# Mutations in a nanobody directed at an Aeromonas cupin domain

The target is a cupin domain-containing protein from Aeromonas.

Target sequence: MSFLHRSCPQGHFTSLHCHPQAQYCYMHDGGGVITGGAASELLVAGQLCFIPAGWEHEFRVLRHSRLSLVYTPSSTSAPFGLRQVTPLLAGLFARLSELEGGPSGRPI

Starting nanobody, numbered sequentially rather than by an antibody scheme: QVQLVESGGGLVQPGGRLRLSCAASGFTSEISTVQWYRQSPGTERELVAAIRLSTGITDYGDSVKGRFTISRDNAKTTVYLEMNSLKPEDTATYYCSAYYRYEEYWGRGTQVTVSS

Predicted complex (target, then binder):
Amino acid sequence: MSFLHRSCPQGHFTSLHCHPQAQYCYMHDGGGVITGGAASELLVAGQLCFIPAGWEHEFRVLRHSRLSLVYTPSSTSAPFGLRQVTPLLAGLFARLSELEGGPSGRPI
Amino acid sequence: QVQLVESGGGLVQPGGRLRLSCAASGFTSEISTVQWYRQSPGTERELVAAIRLSTGITDYGDSVKGRFTISRDNAKTTVYLEMNSLKPEDTATYYCSAYYRYEEYWGRGTQVTVSS
């Protein structure tokens, strides 16, 4: 499991790719579109998107955005898409973003 | 192929209101999201509003939140931008864009001018 915090300017584009880890993408502030297969999700502040291991996806930033990315070992059959975010989970992401400061080279 | 046509722009006094329309044609049943952007000379294009057509989830740029509302018709072929409490700073060319699978489509834009 690894955590990454990113600040993405408007117009940032992470082109179509995949990776062996499953991925959670949490939007702290901003807006973006994650597209995987035939599905697209508008990810807005406070929302969480799940990307299955090996699932091809791309990401387009609509406005300046701050995100947390969590990469986990592949073990779930859950589908691509938005996930419900409880107040506790939102608080955990807020805490993690305060601890993660470095630049990111890892694609979303 | 998707085509987008904006309409409803014009000249309005400060504090006034306008409604912009973005009419989509082509493979419209598969459009996932529609966005409004704006750009004035010498500035970068900025997001005004976005909507996920299937769910109605919306996003707004900070400068317009609380004053502008994005919506869609029942057929999901027209997206609206209701603009209230207009300010001179809202003067710009407004563009509609849409995503279809992995492609982004743009309209030609409509001018909004807020001036006394």

All structures and effects on binding are a prediction model's best estimates, and none has been measured.

## CDR1 and its neighbours

Thr33Val with Glu103Arg is predicted to render the binder more potent than the starting design. Binder Thr33, in CDR1, only grazes target Val33 and Leu42, whereas valine packs against both. Replacing a hydroxyl with a methyl group plausibly suits this nonpolar patch. Position 103, in CDR3, makes no lasting target contact as either residue, but the mutations arrive together and the credit cannot be divided. This mutant becomes the incumbent.

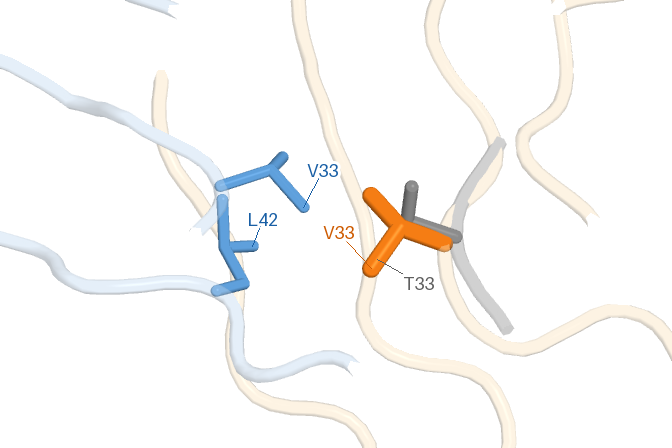
Thr33Val beside target Val33 and Leu42, with the old side chain in gray, the new one in orange and target residues in blue. Only one of the repeated predictions is pictured each time, with dashes for its possible hydrogen bonds; the text counts only contacts that most of the models share.

For Ser32Gln, the predicted verdict is improved binding. The short CDR1 serine only brushes target Ser40. Glutamine hydrogen-bonds to the backbone of target Ala38 and Ser40 and packs against Ala39 and Ser40, so its length probably brings a polar group within reach of exposed main chain. Gln32 joins the incumbent.

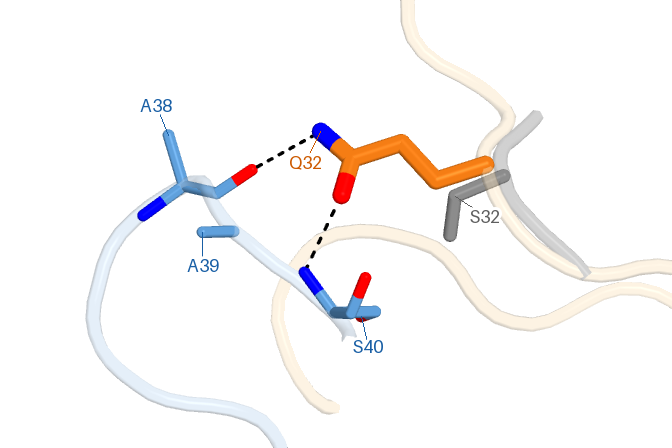
Ser32Gln with target Ala38, Ala39 and Ser40.

After Gln32Asn, the binder is expected to hold the target more loosely than the incumbent does. Asparagine keeps the backbone hydrogen bond to target Ser40 but loses the one to Ala38, along with the packing. Binder Gln35 also leaves target Leu62, and binder Arg52 loses its bond to the Ser40 backbone. The same amide on a shorter stem seems to lack the reach, and Gln32 stays.

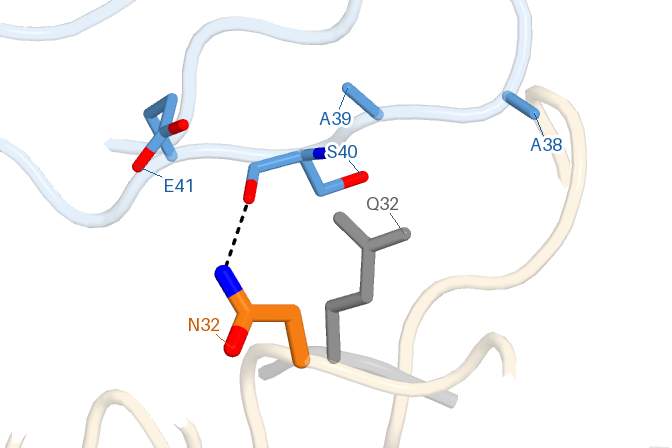
Gln32Asn with target Ala38, Ala39, Ser40 and Glu41.

With Gln32Tyr and Gln35Phe, the modelled interface is far poorer than the incumbent's. Tyr32 rests on target Ala38 and Ala39 but makes neither backbone hydrogen bond, while CDR1 position 35 trades target Leu62 for target Val33. Binder Val33, Arg45 and Leu47 also lose contacts, with target Leu42, Gln10 and Arg63 respectively. Aromatic packing seems a poor exchange for these interactions, though either ring could be responsible. Neither is kept.

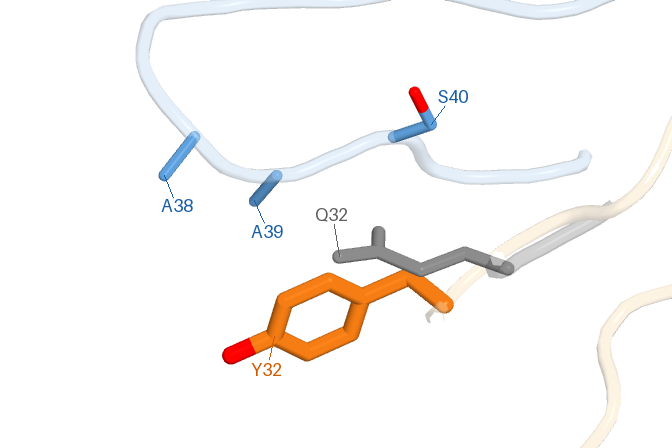
Gln32Tyr with target Ala38, Ala39 and Ser40.

## Contacts around target Arg63 and Leu42

For the binder carrying Asp59Glu and Tyr99Phe, the computed association is on par with the incumbent's. Glutamate at CDR2 position 59 preserves the salt bridge to target Arg63, while its other packing moves from Val44 to Gly31 and Leu62. The pose shifts, and the CDR3 ring at 99 leaves target Val33 and Arg60 for the stretch from Thr35 to Ala39. Binder Tyr37 gains a hydrogen bond to target Arg60 as binder Gln32 loses its bond to Ala38. Gains and losses appear to cancel, and the incumbent stands.

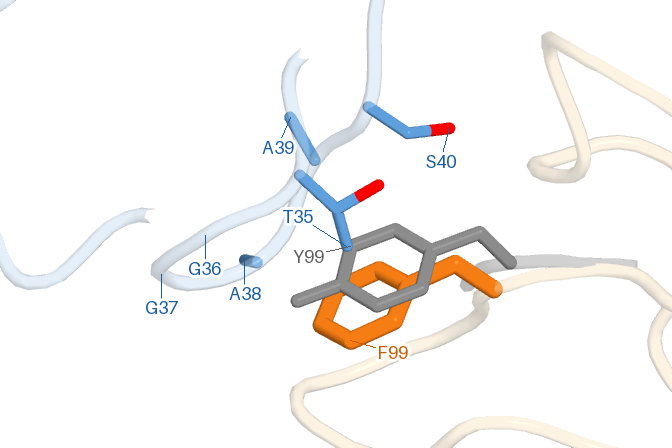
Tyr99Phe with target Thr35 through Ser40, the old binder laid onto the new pose.

Asp59Arg, within the binding region, is predicted to strongly disfavor binding. Aspartate packs against target Val44 and Arg63 and pairs with the latter's charge. The mutant has no reliably placed complex, so its contacts cannot be read. A likely cause is that it replaces a salt bridge with a bulky positive group facing another positive group. Asp59 is retained.

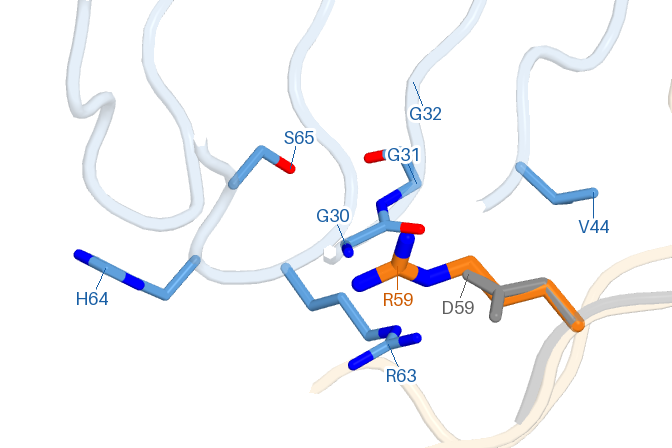
Asp59Arg laid onto the earlier design's pose, near target Val44, Arg63 and His64.

Val33Leu is predicted to render the binder much less potent. Binder Val33 packs against target Val33, Ser40 and Leu42, and leucine keeps these neighbours while adding Glu41. The pose shifts, however, and although contacts form elsewhere, binder Gln32 loses target Ala38 and Ala39 and binder Gln35 loses Leu62. The contacts alone do not explain so large a drop, but the longer side chain may fit this site badly. Valine stays.

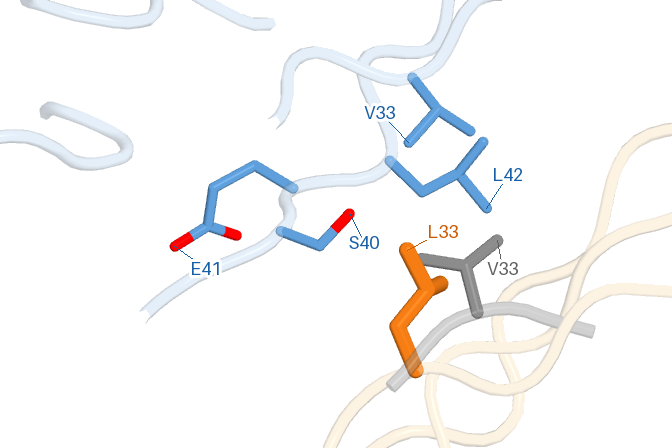
Val33Leu with target Val33, Ser40, Glu41 and Leu42.

For Thr58Ala with Glu104Asn, the computed verdict is improved binding. CDR2 position 58 remains peripheral, with threonine skimming target Val44 and alanine skimming Leu42 and Val44. In CDR3, Glu104 gives up a salt bridge to target Arg60, and asparagine only brushes Glu58.

The pose shifts. Binder Tyr37 now hydrogen-bonds to target Arg60, binder Val33 gains packing on Glu41, and binder Gln35 moves from Leu62 to target Val33. The hydrogen bonds from binder Gln32 to target Ala38 and from binder Arg45 to Gln10 disappear. The benefit may lie in this reseating, although neither mutation can be credited alone. Both enter the incumbent.

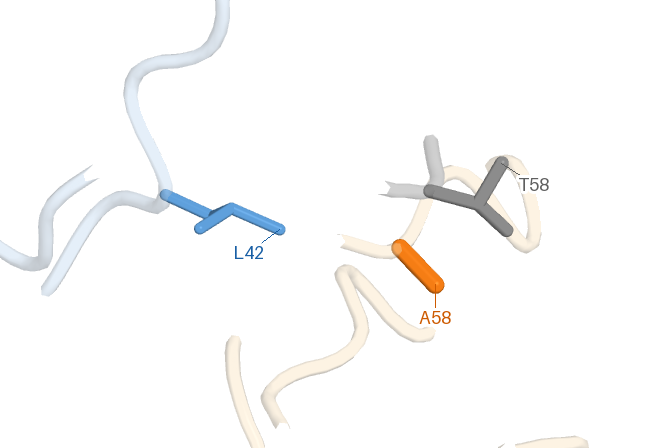
Thr58Ala beside target Leu42.

## CDR2 and the nonpolar patch

After Ala50Val and Ala58Met, the binder is expected to hold the target far more loosely than the incumbent does. Ala50, in CDR2, packs on target Leu42, and valine also reaches target Val33 and Leu62. Met58 hardly meets Leu42. Meanwhile binder Val33 comes off Leu42, and binder Gln32 and Arg52 lose their backbone hydrogen bonds to target Ser40 and Leu42 respectively. Extra bulk at 50 may prop the surfaces apart, though methionine could contribute. Both alanines stay.

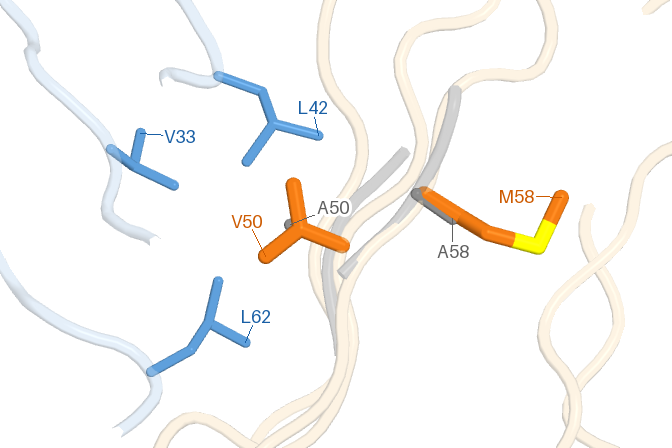
Ala50Val and Ala58Met with target Val33, Leu42 and Leu62.

With Gln35Leu and Ala50Pro, the predicted interface is far weaker than the incumbent's. Leu35 only grazes target Val33, against which glutamine packs. Pro50 spreads over target Val33, Leu42 and Leu62 as valine does, and again binder Val33 and Arg52 lose their Leu42 contacts. Binder Leu47 also leaves target Arg60. The repeated pattern suggests crowding at 50, and proline may strain the strand, but the leucine's share is unresolved. The pair is dropped.

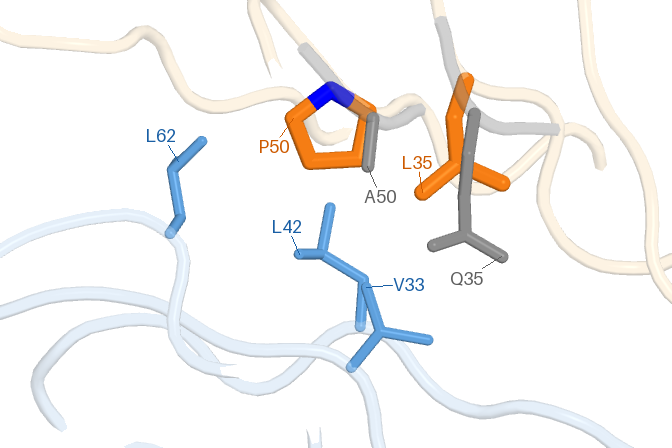
Ala50Pro and Gln35Leu with target Val33, Leu42 and Leu62.

For the binder carrying Val33Met and Asp59Thr, the predicted association is heavily disfavored relative to the incumbent. Binder Val33 packs on target Glu41 and Leu42, while Asp59 lies on target Val44 and Leu62 and pairs with Arg63. The mutant yields no dependable binding geometry. A longer side chain at 33 and the missing charge at 59 are both plausible causes, and neither mutation is kept.

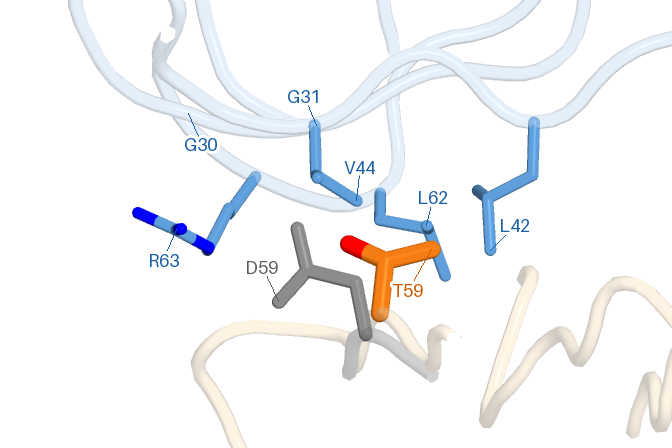
Asp59Thr laid onto the earlier design's pose, near target Val44, Leu62 and Arg63.

Ile57Arg with Ala58Thr, both in CDR2, is predicted to disfavor binding. Arg57 keeps isoleucine's packing on target Val44 and extends to Gln47, while the restored Thr58 stays marginal. Binder Arg52 loses its hydrogen bonds to target Gln47 and the Leu42 backbone, despite added packing by it and binder Val33. The new arginine may displace Arg52, but reversing the earlier change at 58 could also matter. The incumbent is unchanged.

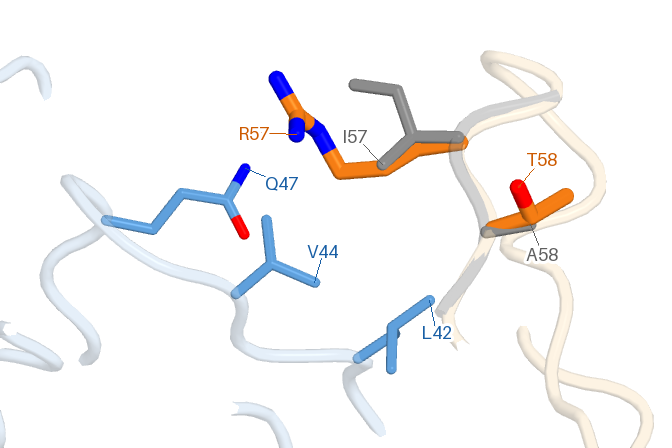
Ile57Arg and Ala58Thr with target Leu42, Val44 and Gln47.

Asp59Asn is predicted to render the binder less potent. Asparagine has nearly the shape of aspartate and still packs on target Val44 and Leu62, but the salt bridge to Arg63 is gone. This mutant gives the cleanest indication that the negative charge itself contributes, and Asp59 remains.

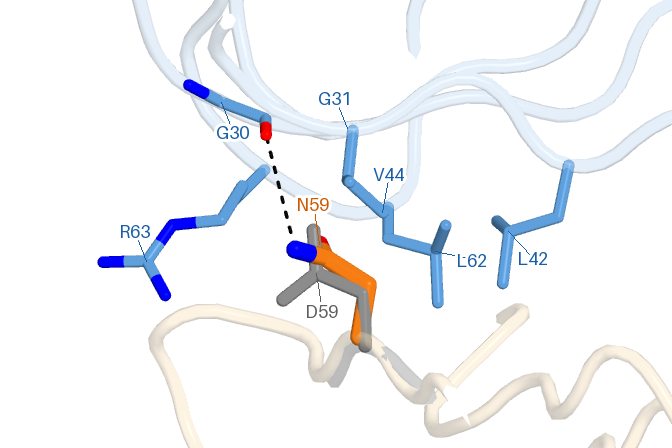
Asp59Asn with target Val44, Leu62 and Arg63.

## The CDR3 and CDR2 margins

For Asn104Thr, the predicted verdict is steady binding. Asparagine only just reaches target Glu58, and threonine has no persistent contact. Binder Tyr37 loses its hydrogen bond to target Arg60 at little apparent cost, which suggests that this bond is not essential. The incumbent keeps Asn104.

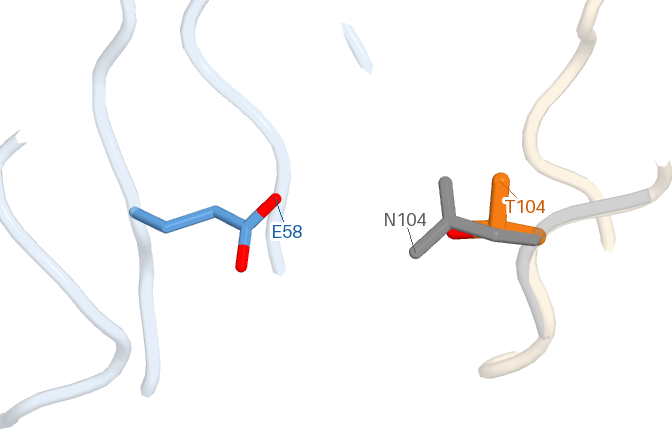
Asn104Thr near target Glu58.

After Ala58Gly, the binder is expected to hold the target about as tightly as the incumbent does. Alanine skims target Leu42 and Val44, and glycine only Leu42. Binder Ala50, Ile57 and Tyr99 lose some packing, while binder Val33 and Asp59 gain some and the binder Tyr60 backbone hydrogen-bonds to target Arg63. These exchanges seem to balance, and Ala58 stays.

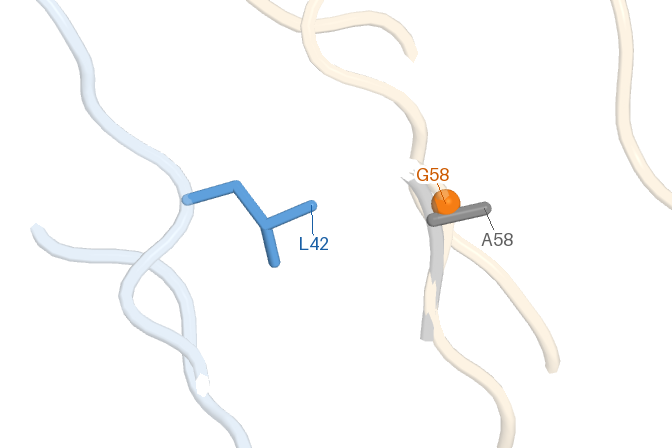
Ala58Gly beside target Leu42.

With Tyr102Phe, the modelled interface is about equal to the incumbent's. Either CDR3 ring packs against the target loop at Gly37 and Ala38, so the hydroxyl appears dispensable in this pose. Tyr102 is retained.

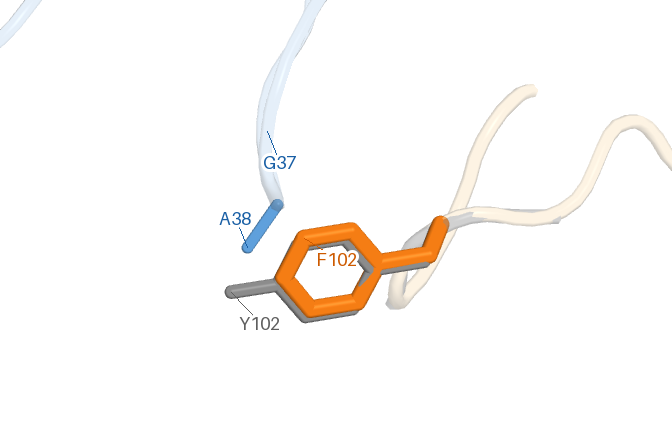
Tyr102Phe with target Gly37 and Ala38.

## The interface as a whole

The best design overall carries Ser32Gln, Thr33Val, Thr58Ala, Glu103Arg and Glu104Asn. It is predicted to bind far better than the starting nanobody, and its interface is modelled with confidence.

Final sequence: QVQLVESGGGLVQPGGRLRLSCAASGFTSEIQVVQWYRQSPGTERELVAAIRLSTGIADYGDSVKGRFTISRDNAKTTVYLEMNSLKPEDTATYYCSAYYRYRNYWGRGTQVTVSS

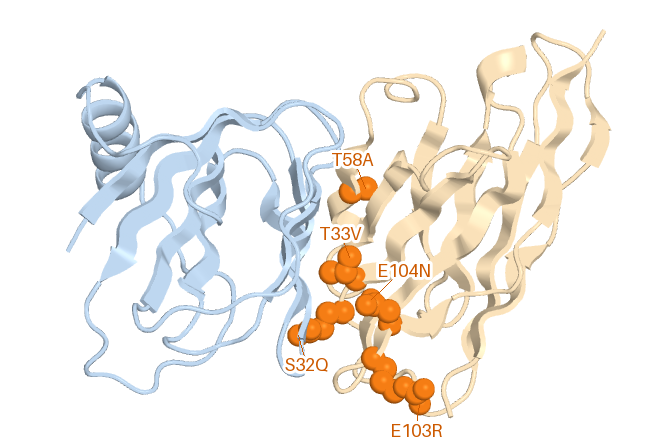
The final complex, with the target in pale blue, the binder in pale orange and side chains that differ from the start as orange spheres.

The predictions favor compact nonpolar side chains against the target strand around Leu42, with valine at binder position 33 and alanine at 50. Beside them, the exposed target backbone suits long polar side chains. Binder Gln32 reaches Ser40, and binder Arg52 bonds to the Leu42 backbone and the Gln47 residue while pairing with Glu41. Target Arg63 calls for an acid at binder position 59, preferably the aspartate already there, although glutamate is tolerated in a double mutant.

Aromatic rings at binder positions 99 and 102 cover the target from Thr35 to Ser40, with little sign that their hydroxyls are needed. Binder Ile57 lies on target Val44, and framework Tyr37 and Leu47 meet target Arg60. Binder positions 58 and 104 accept the small substitutions tested singly.

The predictions argue against shortening Gln32, lengthening binder Val33, and neutralizing or reversing the charge at 59. On the weaker evidence of paired mutations, they also discourage added bulk at 50, a ring at 32, large nonpolar residues at 35 and arginine at 57. Extra packing is generally a poor bargain on this target when it comes at the expense of the backbone hydrogen bonds nearby.